Tuning a minibinder against a Streptomyces anti-sigma factor antagonist

The target was an anti-sigma factor antagonist from Streptomyces, possibly a single domain of the full protein, and the binder was an 80-residue miniprotein. No binder here was made or tested, so every structure and binding effect is a prediction.

Target sequence: MFSVEARPTMQAMVLSLRGELDFDSTVQLDEAADRLLSEGEGQRMLVIVDCTSLHFCDSSGIGCFVRIYQRLAARSGELRIAAAPAPVTRAFTLTGLDQVIGVYETMQAALASGSGGHGTGSGAGVPSVSSSAEG

Starting binder: MTRRELRERGRRRFRRFFDRNRPKLEAYKISIEDALEFFFELIEERGDDDHFDEEEVEKQFDEFLKAIKNLAEILARRRQ

The target's site centred on helical surfaces bearing Ile62, Val66, Tyr69, Leu94, Thr95, Leu97 and Val100, with Arg90 at the rim. Beside them, loops presented the aromatic Phe23 and Phe56 among the acidic Glu20, Asp22, Asp24 and Asp58. The starting binder, which served as the first lead, met this surface with its second and third helices and a loop.

Trial 1 made the change I74F in the binder's third helix, where Ile74 rested against the target's Tyr69, Gln70 and Val100. This binder was predicted to fall far short of the current lead. It could not be placed reliably on the target, perhaps because a rigid ring was too bulky for the space isoleucine filled.

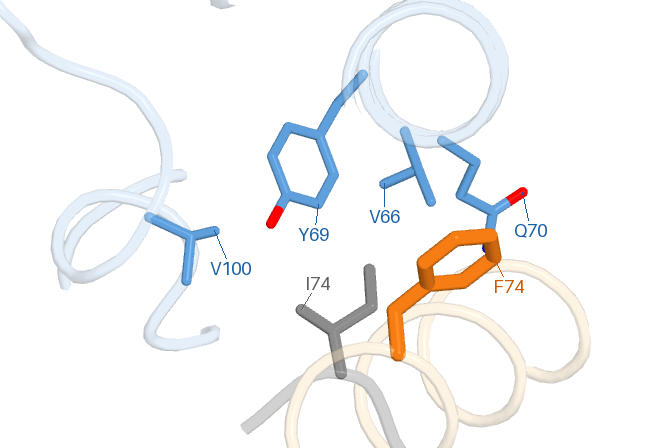
I74F beside the target's Val66, Tyr69, Gln70 and Val100, with the old side chain gray, the new one orange and target residues blue. In every panel, a dashed line is a polar contact in that particular model; a bond that most other predictions lack is treated as absent in the text.

Trial 2 introduced K29G in the binder's loop, where the backbone of Lys29 hydrogen-bonded to the target's Gln99. Predicted binding went down. Gly29 made no lasting contact, and although the binder's Gln60 gained a hydrogen bond to the target's Ser59, the third helix lost packing against Ser59, Ile62 and Val100. Glycine may have left the loop too flexible.

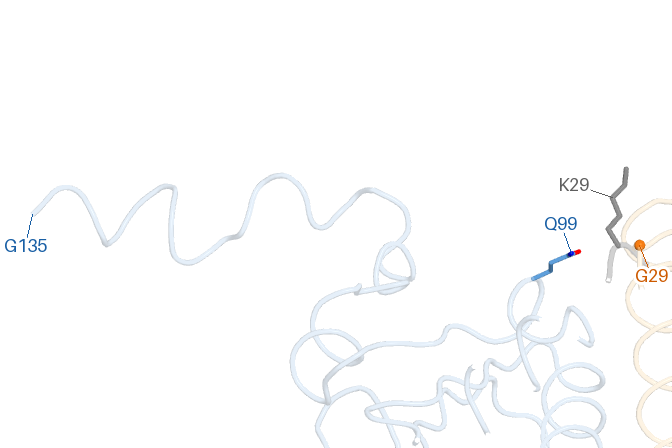
K29G with the target's Gln99 and Gly135.

Trial 3 paired L75M and R78Q in the third helix. Leu75 lay against the target's Gln99 and Val100, while Arg78 hydrogen-bonded to their backbone and to Tyr69. With both changes, the binder was modelled to grip about as well as the current lead, which stayed in place. Met75 kept leucine's partners and added Gly96, but Gln78 only grazed arginine's. A gain may have offset a loss.

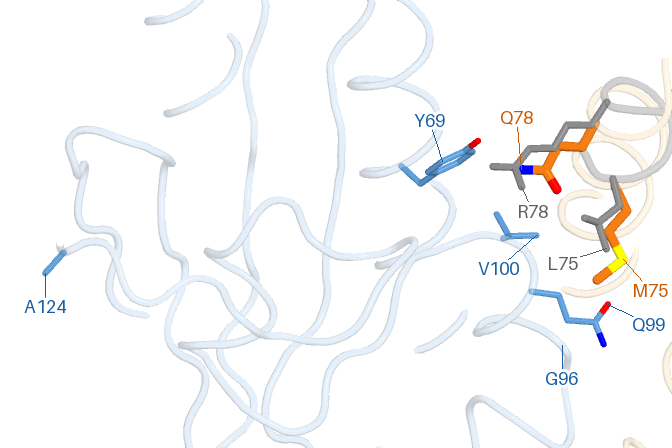
L75M and R78Q with the target's Tyr69, Gly96, Gln99 and Val100.

Trial 4 combined E41Q and L42F in the second helix. Glu41 formed a salt bridge with the target's Arg90, and Leu42 leaned on its Phe56 and Asp58. The resulting binder was expected to underperform the current lead. Phe42 kept the same neighbours, while neutral Gln41 let go of Arg90. The lost charge pair is a plausible cause, though the larger ring could also have contributed.

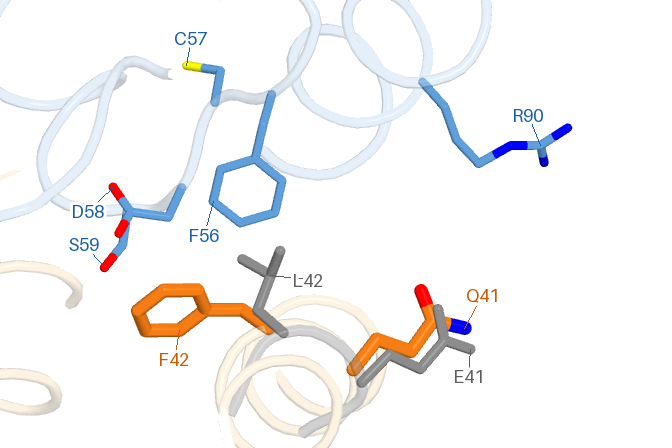
L42F and E41Q with the target's Phe56, Asp58 and Arg90.

Trial 5 brought E56K and N70D to the third helix. The binder's Glu56 had no stable partner, and its Asn70 just brushed the target's Val66. The pair improved predicted binding, and this design became the current lead. Lys56 still had no stable partner, and Asp70 lightly touched Val66 and Gln70. The binder's Glu63 gained a hydrogen bond to the target's Ser60, while its Gln60 lost one to Asp58. These contacts explain little, though a positive charge at position 56 might suit the target's acidic loops.

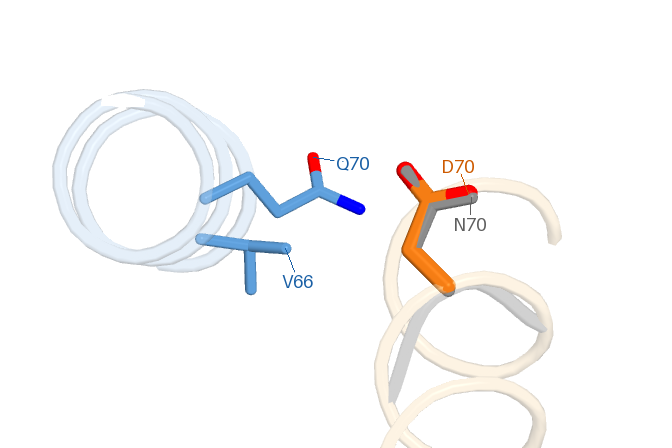
N70D with the target's Val66 and Gln70.

Trial 6 tried L71M in the third helix, where Leu71 nestled among the target's Val66, Leu97 and Val100. In the prediction, the change seemed to hurt binding. Met71 kept Val66 and Leu97 but lost Val100, as did the binder's nearby Ile74. Branched leucine probably filled this hydrophobic patch better than slender, flexible methionine.

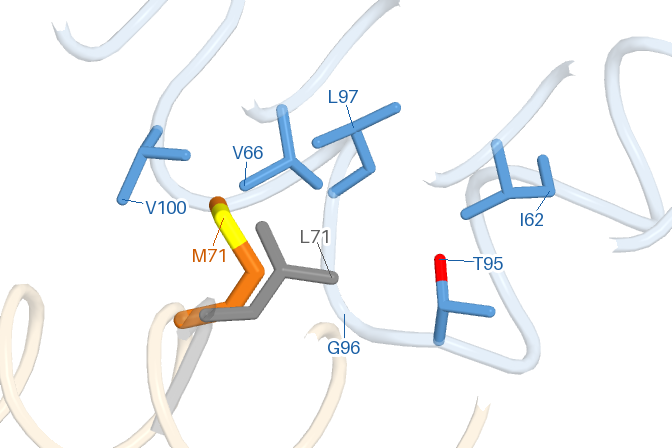
L71M with the target's Val66, Leu97, Val100 and surrounding residues.

Trial 7 made the change K59A, also in the third helix, where Lys59 lay against the target's Phe23. This binder was predicted to match the current lead and was not carried forward. Ala59 still reached Phe23, suggesting that lysine's length and charge added little. The binder's loop lost hydrogen bonds to the target's Thr95 and Gln99 at no evident cost.

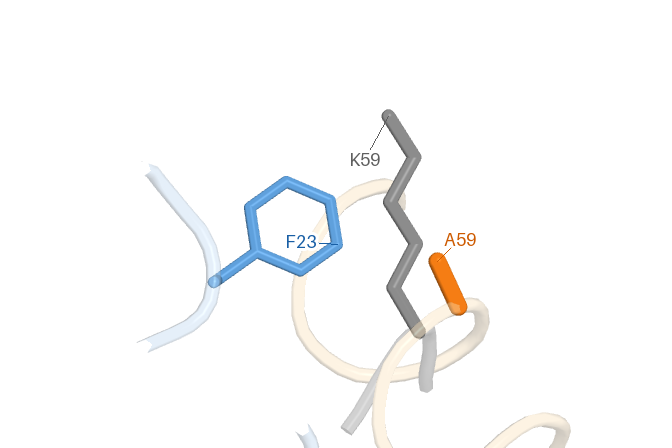
K59A with the target's Phe23.

Trial 8 introduced R78M alone. The binder's Arg78 hydrogen-bonded to the target's Tyr69 and the backbone of Gln99 and Val100, and also rested on Val100. Computed binding went down. Met78 merely skimmed Gln99, and its side chain cannot donate hydrogen bonds, which probably explains the drop. Glutamine in trial 3 had lost those bonds too, but it was polar and came with a second change that may have compensated.

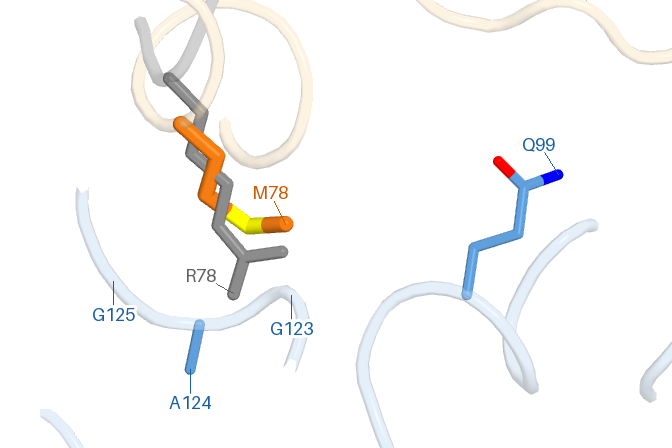
R78M with the target's Gln99, Gly123, Ala124 and Gly125, the old binder laid onto the new pose.

Trial 9 paired D34E and A35L in the second helix, where both original residues had only glancing contact with the target's Leu94. With these changes, the binder was predicted to grip far worse than the current lead. No dependable arrangement of the complex emerged. Both side chains grew, so crowding near Leu94 is possible, but neither can be singled out.

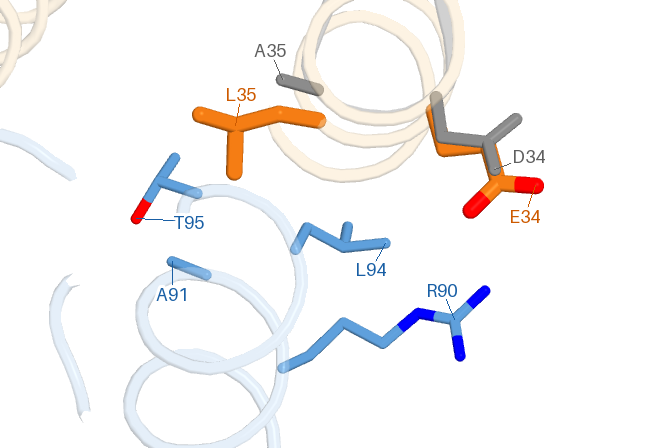
A35L and D34E with the target's Arg90, Ala91, Leu94 and Thr95.

Trial 10 combined R46F in the second helix with L75S in the third. Arg46 formed salt bridges with the target's Glu20 and Asp22 and lay against its Phe56, while Leu75 covered Gln99 and Val100. This binder was expected to underperform the current lead by a wide margin, and its position on the target became uncertain. Phenylalanine cannot pair with acids and serine offers little hydrophobic surface, so either change could have removed an anchor.

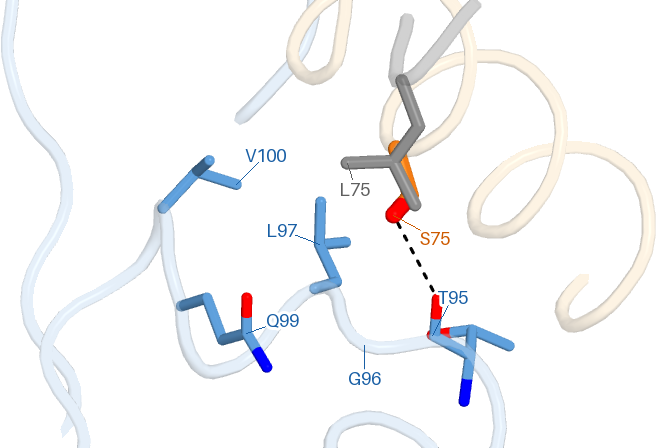
L75S with the target's Gln99, Val100 and neighbouring residues.

Trial 11 brought D34R to the second helix and I68L to the third. Asp34 grazed the target's Leu94, and Ile68 grazed its Thr95. The pair severely impaired predicted binding, leaving no credible docked structure. Such faint original contacts don't explain the result, though a long, positive side chain may be unwelcome near the target's Arg90.

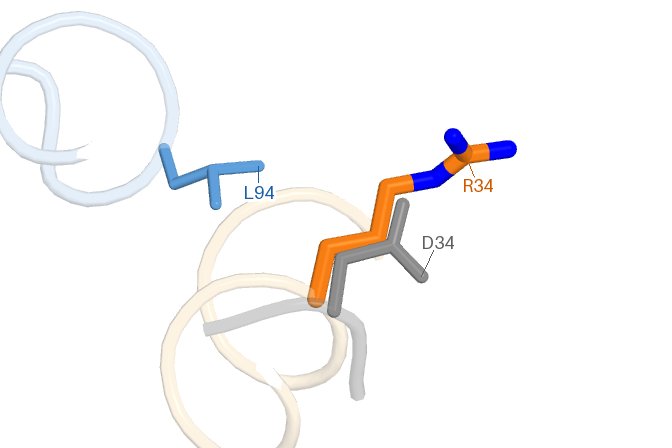
D34R with the target's Leu94.

Trial 12 joined I30P in the loop to L71M in the third helix. Ile30 rested on the target's Thr95, and Leu71 on its Val66, Leu97 and Val100. Together they seemed to hurt predicted binding badly, and the binder found no reliable placement. L71M alone had cost less in trial 6, so proline probably added damage, perhaps by constraining the loop's backbone.

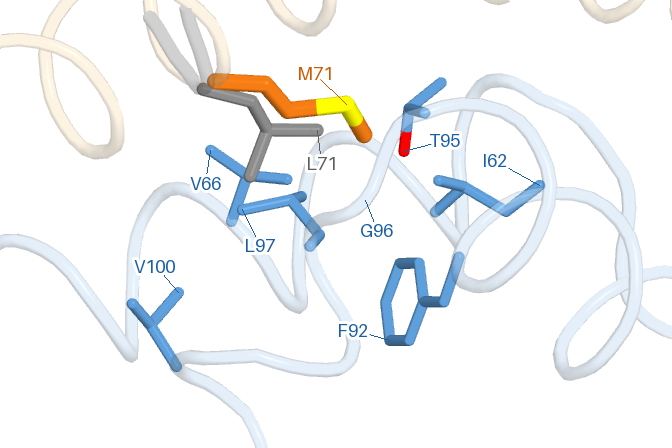
L71M with the target's Val66, Leu97, Val100 and the residues around them.

Trial 13 made the single change I30V, again replacing the loop isoleucine that sat against the target's Thr95. This binder was predicted to outperform the current lead and took its place. Val30 had no persistent contact, the binder's Leu71 now reached Thr95, and hydrogen bonds to the target's Gln99 and Ser60 disappeared. A smaller side chain may have let the third helix settle without proline's constraint on the loop, though the contacts give no clear answer.

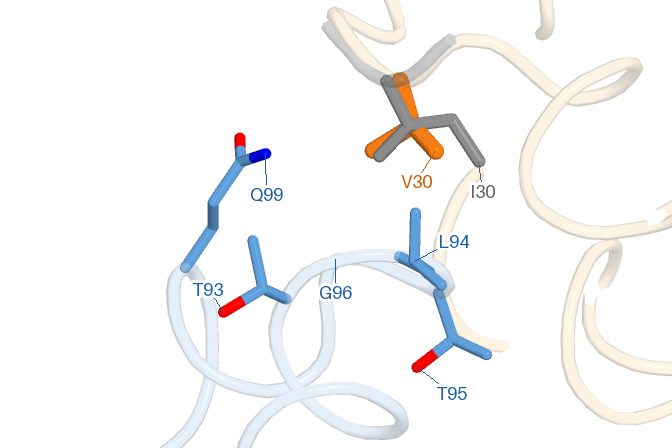
I30V with the target's Thr93, Leu94, Thr95, Gly96 and Gln99.

Trial 14 paired D34M and R46K in the second helix. Asp34 lightly touched the target's Leu94, while Arg46 bridged its Glu20 and Asp22 and leaned on Phe56. Predicted binding dropped steeply, with no trustworthy model of the complex. Lysine keeps the charge but lacks arginine's broad, flat head for engaging neighbouring acids. Then again, every design that lengthened residue 34 fared very poorly, so the blame stayed unresolved.

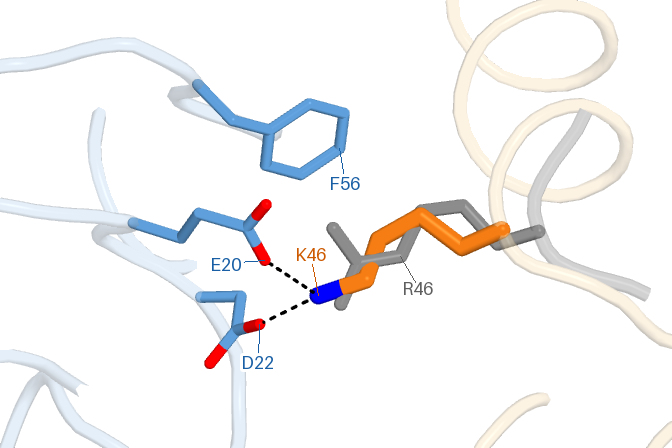
R46K with the target's Glu20, Asp22 and Phe56.

Trial 15 combined L42A in the second helix with Q60M in the third. Leu42 lay against the target's Phe56 and Asp58, and Gln60 just brushed its Ser59. With this pair, the binder was modelled to grip far better, and it became the current lead. Ala42 kept only Asp58, while Met60 reached the target's Phe23. The binder's Phe38 traded Arg90 for Asp58 and Ser59, its Asp34 settled onto Leu94, and its Ile68 and Leu71 lost packing against Thr95. Alanine may have made room for Phe38 while methionine supplied a hydrophobic partner for Phe23, but neither change was tried alone.

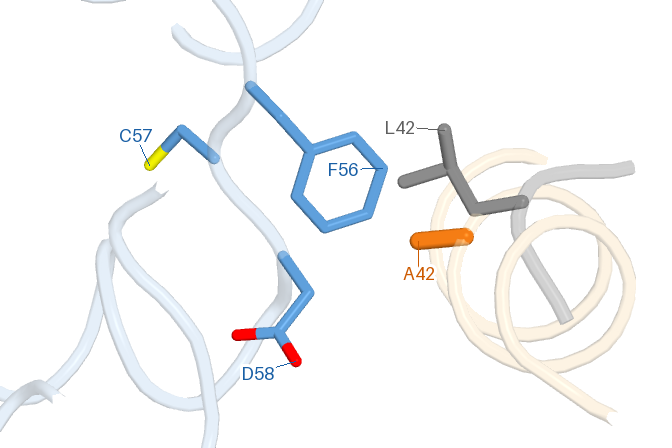
L42A with the target's Phe56, Cys57 and Asp58.

Trial 16 tried R79N at the end of the third helix, where Arg79 had no regular contact with the target. The binder with R79N was expected to match the current lead, which was retained. Asn79 made no contact either, so the position probably mattered little to the interface.

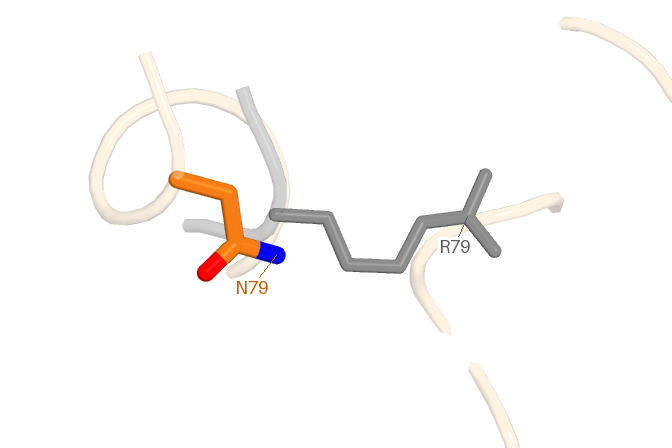
R79N, with no target residue close enough to be drawn.

The best design overall came from trial 15. It carried I30V, L42A, E56K, Q60M and N70D, had a confidently modelled interface, and was predicted to bind far better than the starting binder.

Final binder: MTRRELRERGRRRFRRFFDRNRPKLEAYKVSIEDALEFFFEAIEERGDDDHFDEEKVEKMFDEFLKAIKDLAEILARRRQ

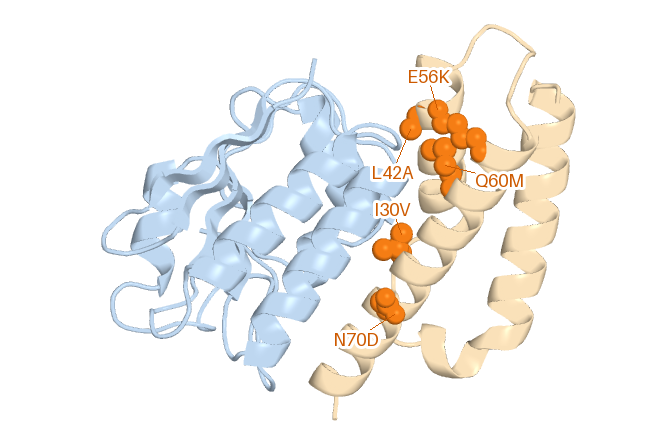
The whole final complex, with the target pale blue, the binder pale orange and side chains that differ from the start as orange spheres.

For this target, the predictions favor a hydrophobic centre with closely fitted side chains. In the final model, the binder's Phe38 spanned the target's surface from Asp58 and Ile62 to Leu94 and Thr95, with Phe64 alongside, though neither was varied. Binder positions 71 and 74 favored branched leucine and isoleucine against the patch around the target's Val100, supported by Leu75. In the binder's loop, Tyr28 hydrogen-bonded to the backbone of Thr95, and valine was preferred at position 30.

Around that centre, the predictions favor keeping polar anchors: the binder's Arg46 for the target's Glu20 and Asp22, Glu41 for Arg90, and Arg78 for Tyr69 and the backbone of Gln99 and Val100. They also favor a small residue at binder position 42 together with methionine at 60 against the target's Phe23. The binder's Lys56, which arrived with Asp70, ended up touching Phe23 and forming a salt bridge with Asp24. Binder positions 59 and 79 looked tolerant.

The predictions argue against an aromatic ring at binder position 74, methionine at 71 or 78, and glycine at 29 or proline at 30. Lengthening Asp34 or replacing Glu41 or Arg46 also looked risky, although those changes were only ever tried alongside others.